# A minibinder along the strands of a Lachnospiraceae phosphoesterase

The surface covered by this 67-residue minibinder ran along the N-terminal strands of its target, a phosphoesterase from Lachnospiraceae, and continued onto a second stretch of strand and the surrounding loops. It offered backbone for strand pairing, hydrophobic side chains and several positive charges.

Target sequence: MKYYISDLHLFHENAIAFDPRPFASLQEMHDTIGKEHYSLVLSHYPIFSWRNMGRGRILLYGHTHESEEDRFYQKCLSEMRANDCRHVYETEELRAYNVGCMRDYMNYTPRTLEEILNSRSKV

Starting binder: GPPVLVPAIVIVERKKGRMKIIVVVERLDSPESRQAIRALRRIADALGVPLEVIEANPLGTYEEEDN

Modelled complex:
Amino acid sequence: MKYYISDLHLFHENAIAFDPRPFASLQEMHDTIGKEHYSLVLSHYPIFSWRNMGRGRILLYGHTHESEEDRFYQKCLSEMRANDCRHVYETEELRAYNVGCMRDYMNYTPRTLEEILNSRSKV
Amino acid sequence: GPPVLVPAIVIVERKKGRMKIIVVVERLDSPESRQAIRALRRIADALGVPLEVIEANPLGTYEEEDN
């Protein structure tokens, strides 16, 4: 099982200020039976295009946190979907998810792709 | 002191009761990457788990395959 997180802010001179408990909790969990049939691209930055984007490959990114830059990026993806600009073959939706640790759904905890996909707010 | 931003995606892999931490860095030799690796090494050591370091491709991405 794989868990993803970005934008960690670590106090390298003061380890007490960083909470390792989410990682320790994962270490103590029983093995989870789950699907790992995901084709992913990982990037610290939001990017305009990635390999097999049009075939449903998911981007996980960070850097932009919960900023206006992130909202604009997501709006750009929405416009690409609406106008079929990427010639999507096998998905109805171009998919990129911000996995920055400070996002509410992330709450500083590494998350599975299933958790990431299911945590999005609805319109 | 001020927080150190880790400009990288971190993967935690759990399999058969074993855990490892994987960090994807843009360049192995950059000051930012060294700082990120050092910080995550401290966490990995405290948990008694291995840290794997992966260098991203030239575009700054890492592609995972499930097969």

The binder's first two strands paired with the target between M1 and L10, and its helix rested against target L10. Its C-terminal strand followed target Y38 to L42, placing glutamates near target K2, R51 and R57.

Every structure and binding outcome here was computed, and none was measured. Each mutant was made from, and compared with, the best design so far, called the reference.

## The helix and the N-terminal strands

I43V increased predicted affinity. This binder helix position lay against target L10 both before and after losing a methyl group. Elsewhere, binder V6 and A8 gained backbone hydrogen bonds with target D7, and binder E26 met target Y45. The strand may have settled more closely, though the local contact did not show why. The mutant became the reference.

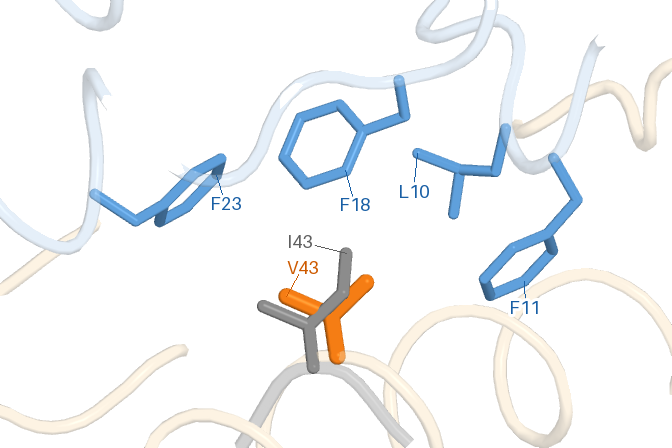
I43V near target L10, F11, F18 and F23, with the old side chain in gray, the new one in orange and target residues in blue. Only one of the repeated predictions is pictured each time, with dashes for its possible hydrogen bonds; the text follows the consensus of the predictions, so the two can differ.

With I9A, the modelled interaction got much weaker. Isoleucine in the binder's second strand had reached target L42 and S43, whereas alanine met only L42. The backbone bonds to target D7 also disappeared. A large hydrophobic side chain here probably filled space that a methyl group could not, steadying the nearby strand pairing.

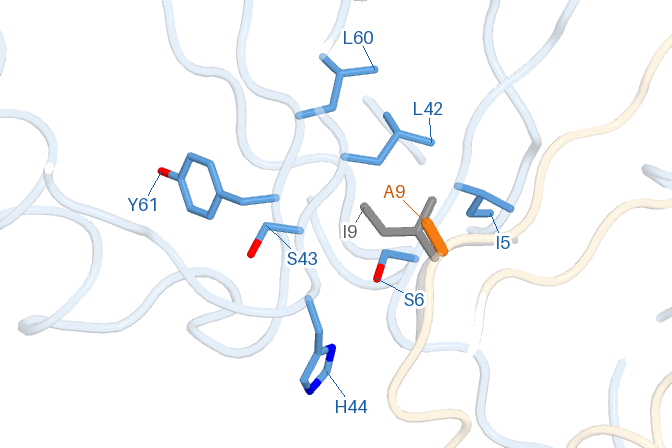
I9A among target I5, S6, L42, S43, H44, L60 and Y61.

A46R left predicted affinity about the same. The alanine, in the binder's helix, had no consistent target partner, and arginine only grazed target A15 and I16. Small contacts came and went elsewhere, but the new charge found no salt bridge. The reference kept its alanine.

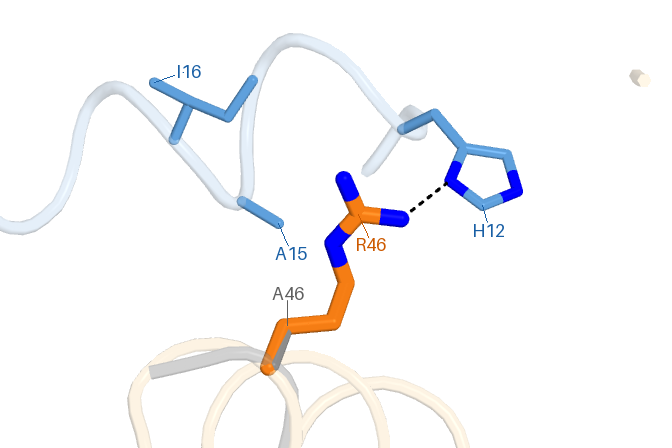
A46R near target H12, A15 and I16, with the old binder laid onto the new pose.

P7R also made little difference to the modelled interaction. The binder's loop proline had brushed target D7 and H44, and arginine leaned more fully on H44. That gain may have been offset by the loss of the backbone bond between binder A8 and target D7. Proline stayed.

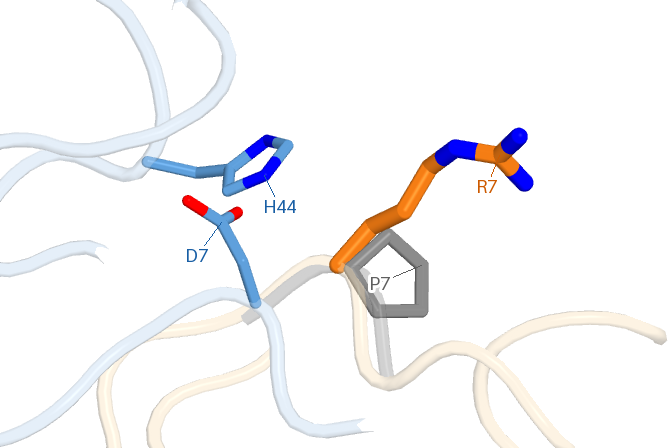
P7R beside target D7 and H44.

A39I lowered predicted affinity. Both side chains touched target L10 from the binder's helix, but with isoleucine present, binder V43 lost L10 and binder V6 lost its backbone bond to target D7. The extra bulk seems to have displaced useful neighbours from an already occupied patch.

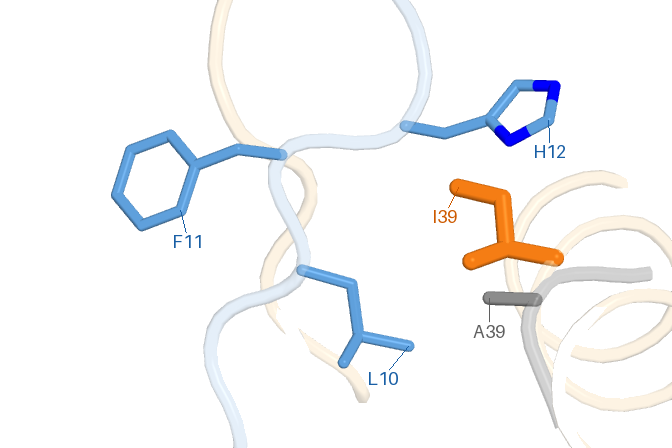
A39I beside target L10, F11 and H12.

## The C-terminal strand and tail

K15L/D66S produced no clear change in predicted affinity. At binder position 15, in the second strand, leucine skimmed target D31 just as lysine had. In the C-terminal strand, S66 preserved the aspartate's backbone pairing and contact with target Y38 and added a backbone-mediated hydrogen bond to target H37. Neither original charge appeared essential, and the pair was not kept.

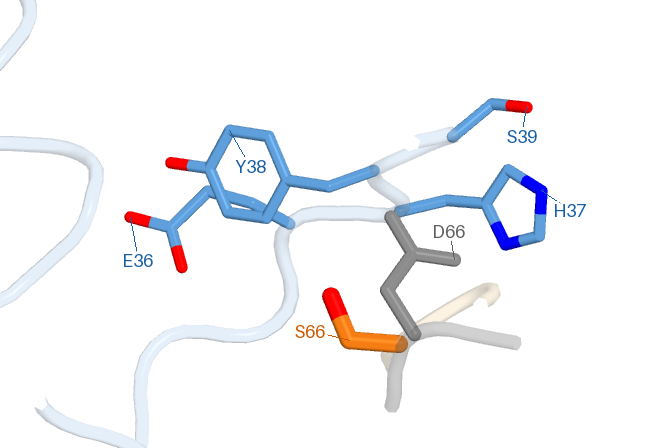
D66S alongside target E36, H37, Y38 and S39.

For G60E/E63D, predicted affinity fell sharply. Binder E63 had formed salt bridges with target R51 and R57, while the loop residue G60 lay lightly against target L42, S43 and H44. Neither replacement held a lasting contact, and the binder shifted on the target. Aspartate has glutamate's charge but less reach, which could explain the lost bridges. Replacing a flexible glycine close to the target could have been just as disruptive.

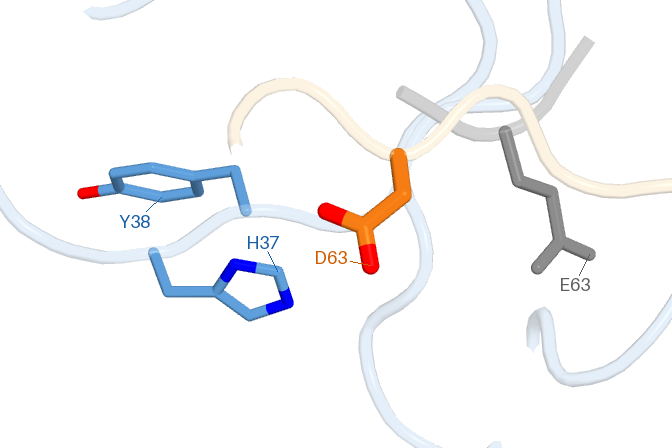
E63D with target H37 and Y38, the old binder laid onto the new pose.

The N67K mutant was predicted to bind about as well as the reference. The binder's terminal asparagine had touched target H37 and made a backbone-mediated hydrogen bond to it, while lysine found no regular partner. That contact apparently contributed little, as is plausible at a mobile chain end. The reference was unchanged.

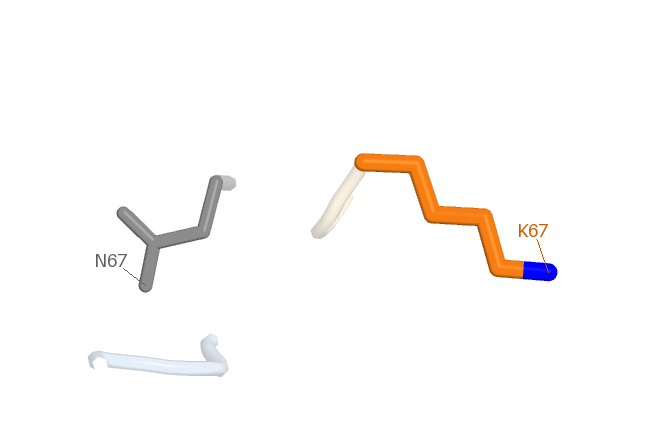
N67K with the old binder laid onto the new pose and no target residue close enough to be drawn.

## The paired strands

L5H/Y62H made the modelled interaction stronger. In the binder's first strand, L5 had touched target H9, and histidine reached target D7 as well. A polar ring plausibly suited those polar neighbours. In the C-terminal strand, H62 kept the backbone bond to target L42 but gave up the tyrosine's side-chain contact with it.

Binder E65 also gained hydrogen bonds with target K2 and H37, while binder R14 lost its salt bridge to target D31. Neither histidine was tried alone, so the gain belonged to the pair. Both joined I43V in the new reference.

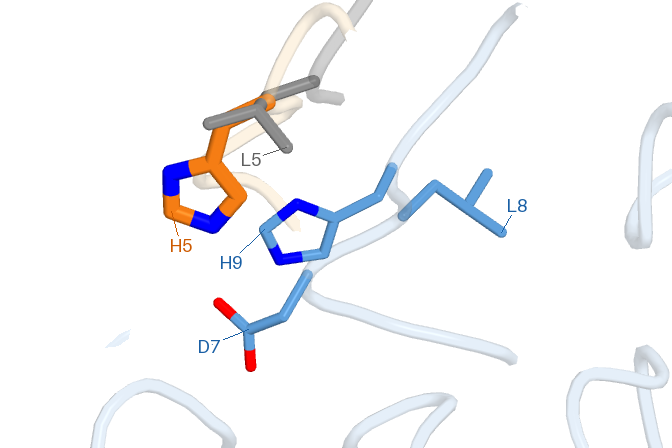
L5H next to target D7, L8 and H9.

After V12F/R42W, predicted affinity was essentially unchanged. Binder position 12 kept its backbone bond to target Y3 and its contact with target P110, but phenylalanine traded side-chain contacts with target Y3 and F18 for I5, F23 and L26. In the binder's helix, tryptophan lay against target F11 as arginine had. The larger rings seemed mostly to redistribute the packing, and they were not carried forward.

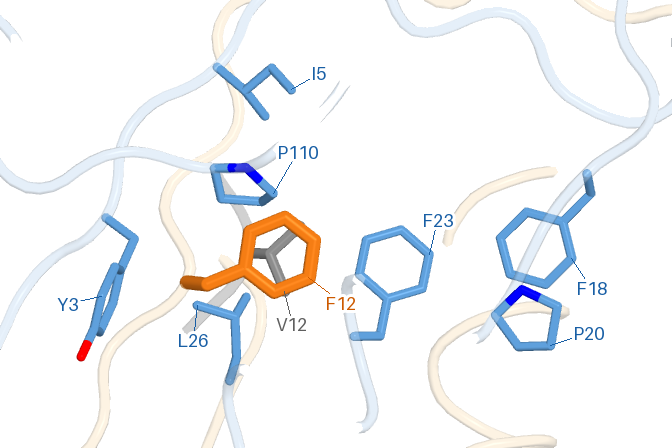
V12F among target Y3, I5, F18, P20, F23, L26 and P110.

I9V/I21R weakened the modelled interaction. Binder I9 had touched target L42, S43 and Y61, whereas valine reached only S6 and L42, and binder A8 lost its hydrogen bond to target S6. Position 21, in the binder's third strand, had no stable target contact in either form. The earlier I9A result made the shorter side chain the likelier cause, although arginine could have disturbed the binder's own fold.

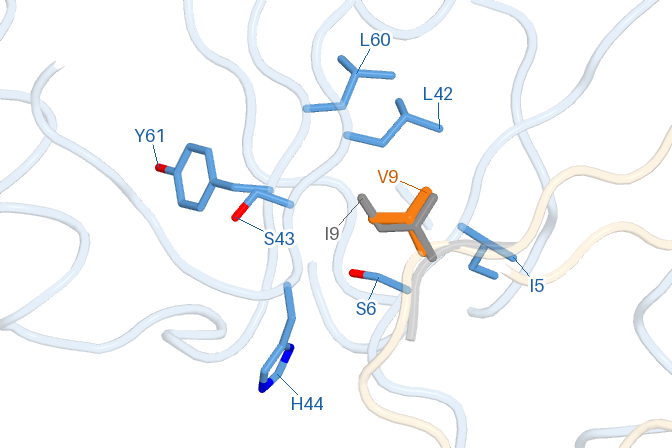
I9V among target I5, S6, L42, S43, H44, L60 and Y61.

## Binder positions 63 and 64

E63Q/E64H brought a large decrease in predicted affinity. Binder E63 had bridged to target R51 and R57, while E64 formed a salt bridge with target K2, paired with the L40 backbone and touched L42. Glutamine merely brushed target R51, histidine had no persistent contact, and the binder moved. Removing both negative charges probably loosened this strand from its positively charged surroundings, though the cost could not be split between the mutations.

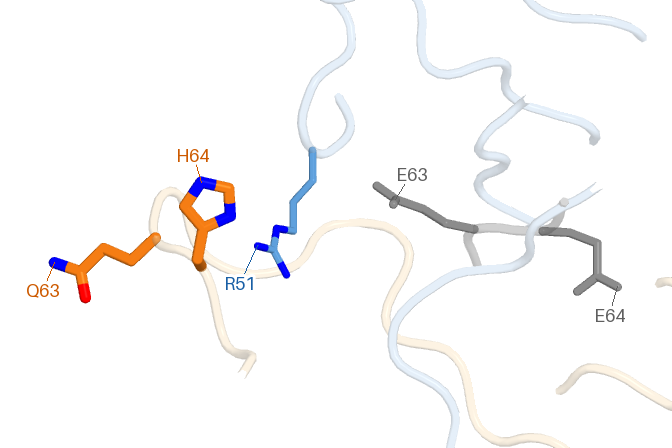
E63Q/E64H near target R51, with the old binder laid onto the new pose.

With P3M/E64I, the modelled interaction held roughly level. Binder I64 lost the salt bridge but kept the backbone bond to target L40 and lay against target K2, L40 and L42. Near the binder's N-terminus, methionine exchanged the proline's contact with target H12 for H9 and F11. Isoleucine favors strands, and its hydrophobic contacts may have made up for the lost charge, unless methionine helped compensate. The reference stayed as it was.

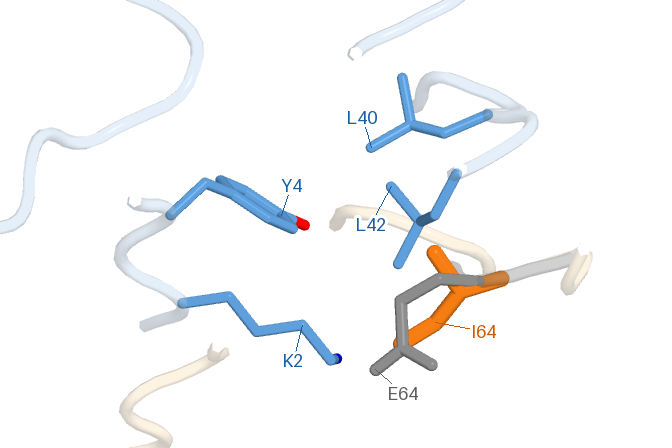
E64I against target K2, Y4, L40 and L42.

## The helix face and nearby loops

V43F neither raised nor lowered predicted affinity appreciably. Phenylalanine retained the binder valine's contacts with target L10 and F18 and extended to target I16. Since so large a ring was tolerated, the earlier advantage of valine over isoleucine was unlikely to be a simple matter of size. Valine remained in the reference.

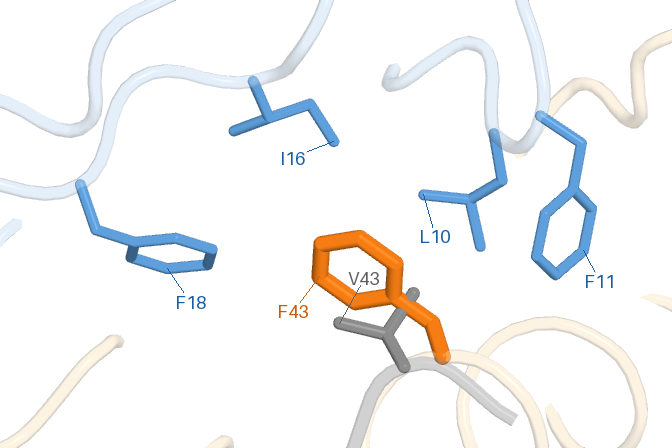
V43F near target L10, F11, I16 and F18.

E26K had no real effect on the modelled interaction and was not kept. Glutamate and lysine in this binder loop both made only glancing contact with target Y45. Tolerance of a full charge reversal suggested a position on the rim with no important charged partner.

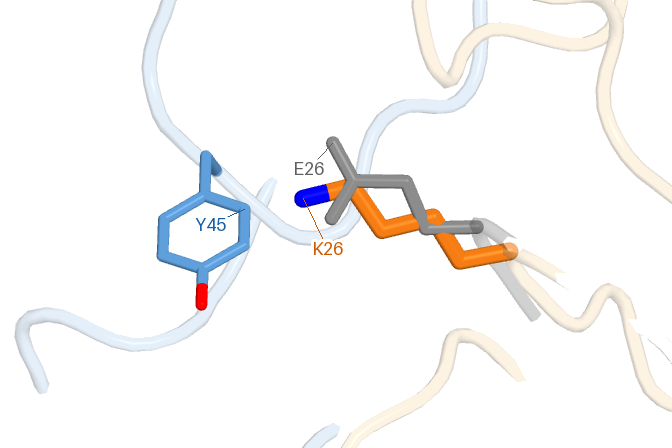
E26K beside target Y45.

Predicted affinity also stayed about level with A8N. The binder's loop alanine had made backbone-mediated hydrogen bonds with target S6 and D7, while asparagine only skirted target I5, S6 and D7. Neighbouring binder P7 took up backbone bonds to target D7 and H44, so the loop appeared to have found a comparable arrangement. Alanine was retained.

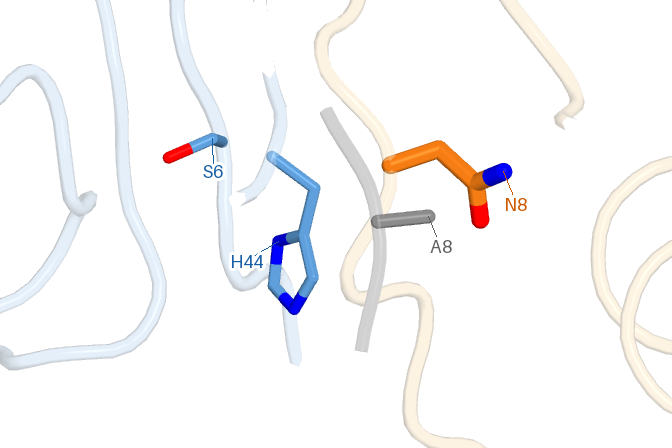
A8N near target S6 and H44.

## Contacts at both ends of the interface

L40A/E64R made the modelled interaction far weaker. The complex could no longer be placed reliably, so the new contacts were unknown. In the reference, binder L40 had covered target L10 from the helix, and binder E64 had formed the salt bridge with target K2. A smaller hydrophobic side chain and a positive charge facing lysine were both plausible liabilities.

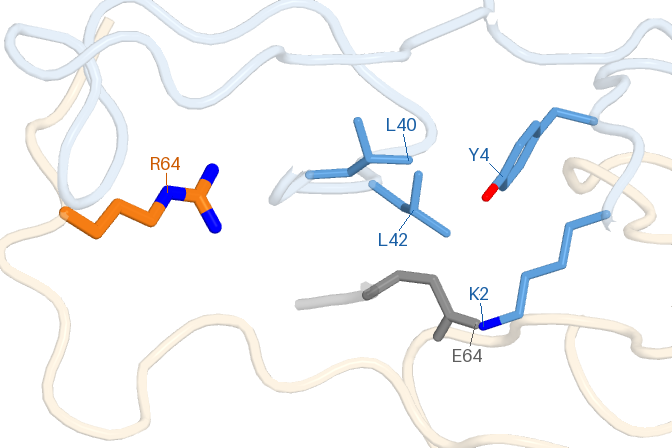
E64R near target K2, Y4, L40 and L42, with the mutant laid onto the earlier design's pose.

P3T/R42I gave much the same predicted affinity as the reference. Threonine at binder position 3 touched target F11, where proline had touched H12. In the binder's helix, I42 lost the arginine's contact with target F11, and L40 slipped off target L10. Binder R14 regained its salt bridge with target D31, perhaps balancing those losses. Neither mutation was adopted.

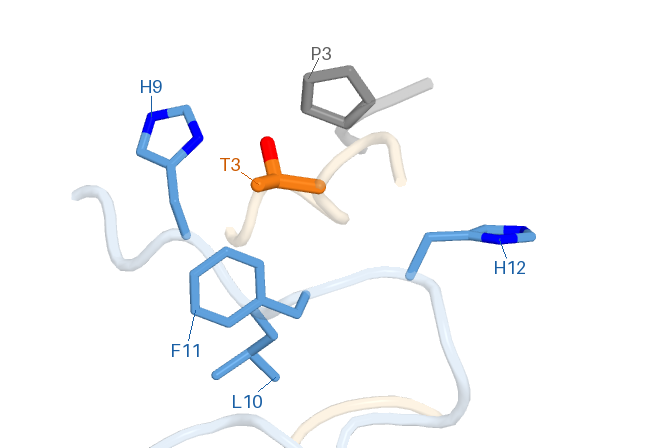
P3T near target H9, L10, F11 and H12.

P7Q/E64R caused a steep drop in predicted affinity. Again there was no dependable model of the complex. Binder P7 had only light contact with target D7 and H44 and had earlier tolerated arginine, whereas E64 had been bonded to target K2 and L40. With E64R shared by both mutants that lacked a reliable placement, repulsion from target K2 was a likely cause, though the mutation was never tested alone.

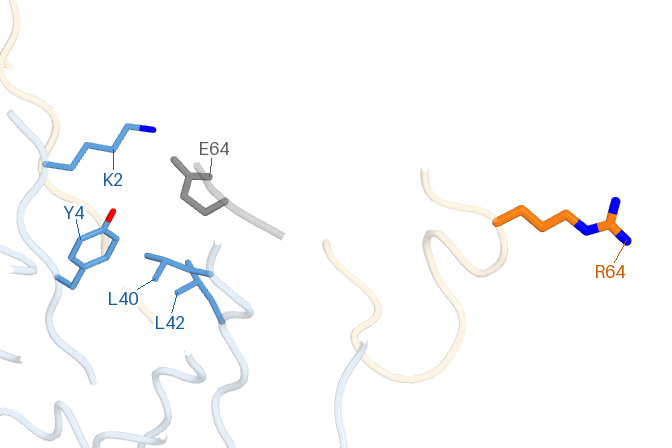
E64R near target K2, Y4, L40 and L42, with this mutant laid onto the earlier design's pose.

## The whole interface

The best design was L5H/I43V/Y62H. Its predicted affinity was far higher than that of the starting binder, and its interface was modelled with confidence.

Final binder: GPPVHVPAIVIVERKKGRMKIIVVVERLDSPESRQAIRALRRVADALGVPLEVIEANPLGTHEEEDN

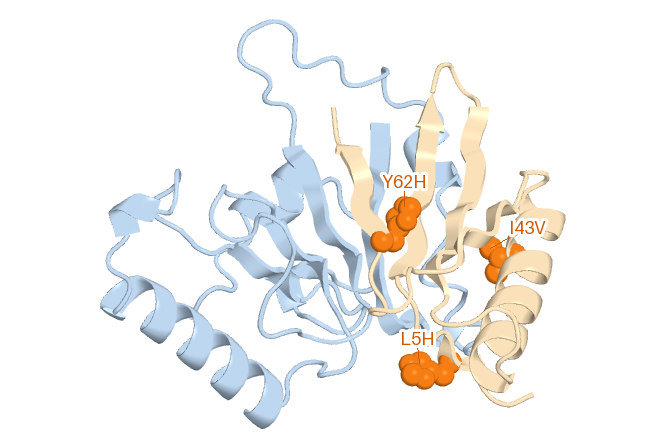
The final complex, with the target in pale blue, the binder in pale orange and the side chains that differ from the start as orange spheres.

The predictions favored a binder that paired its backbone along target M1 to L10 and Y38 to L42. Within that frame, binder position 9 did best with isoleucine, long enough to reach target L42, S43 and Y61. Around target L10, they favored a small alanine at binder position 39 and valine at 43, with phenylalanine a comparable alternative at 43. Histidines at binder positions 5 and 62 were favored as a pair.

In the C-terminal strand, the predictions supported glutamate at binder position 63, facing target R51 and R57, although both substitutions there came with a second mutation. Binder position 64 suited glutamate, opposite target K2, or apparently isoleucine, against target L40 and L42. The changes tried at binder positions 3, 7, 8, 12, 15, 26, 42, 46, 66 and 67 offered no clear predicted gain. The models argued against shortening binder I9, adding bulk at 39, removing both charges at 63 and 64, combining G60E with E63D, or placing arginine at 64.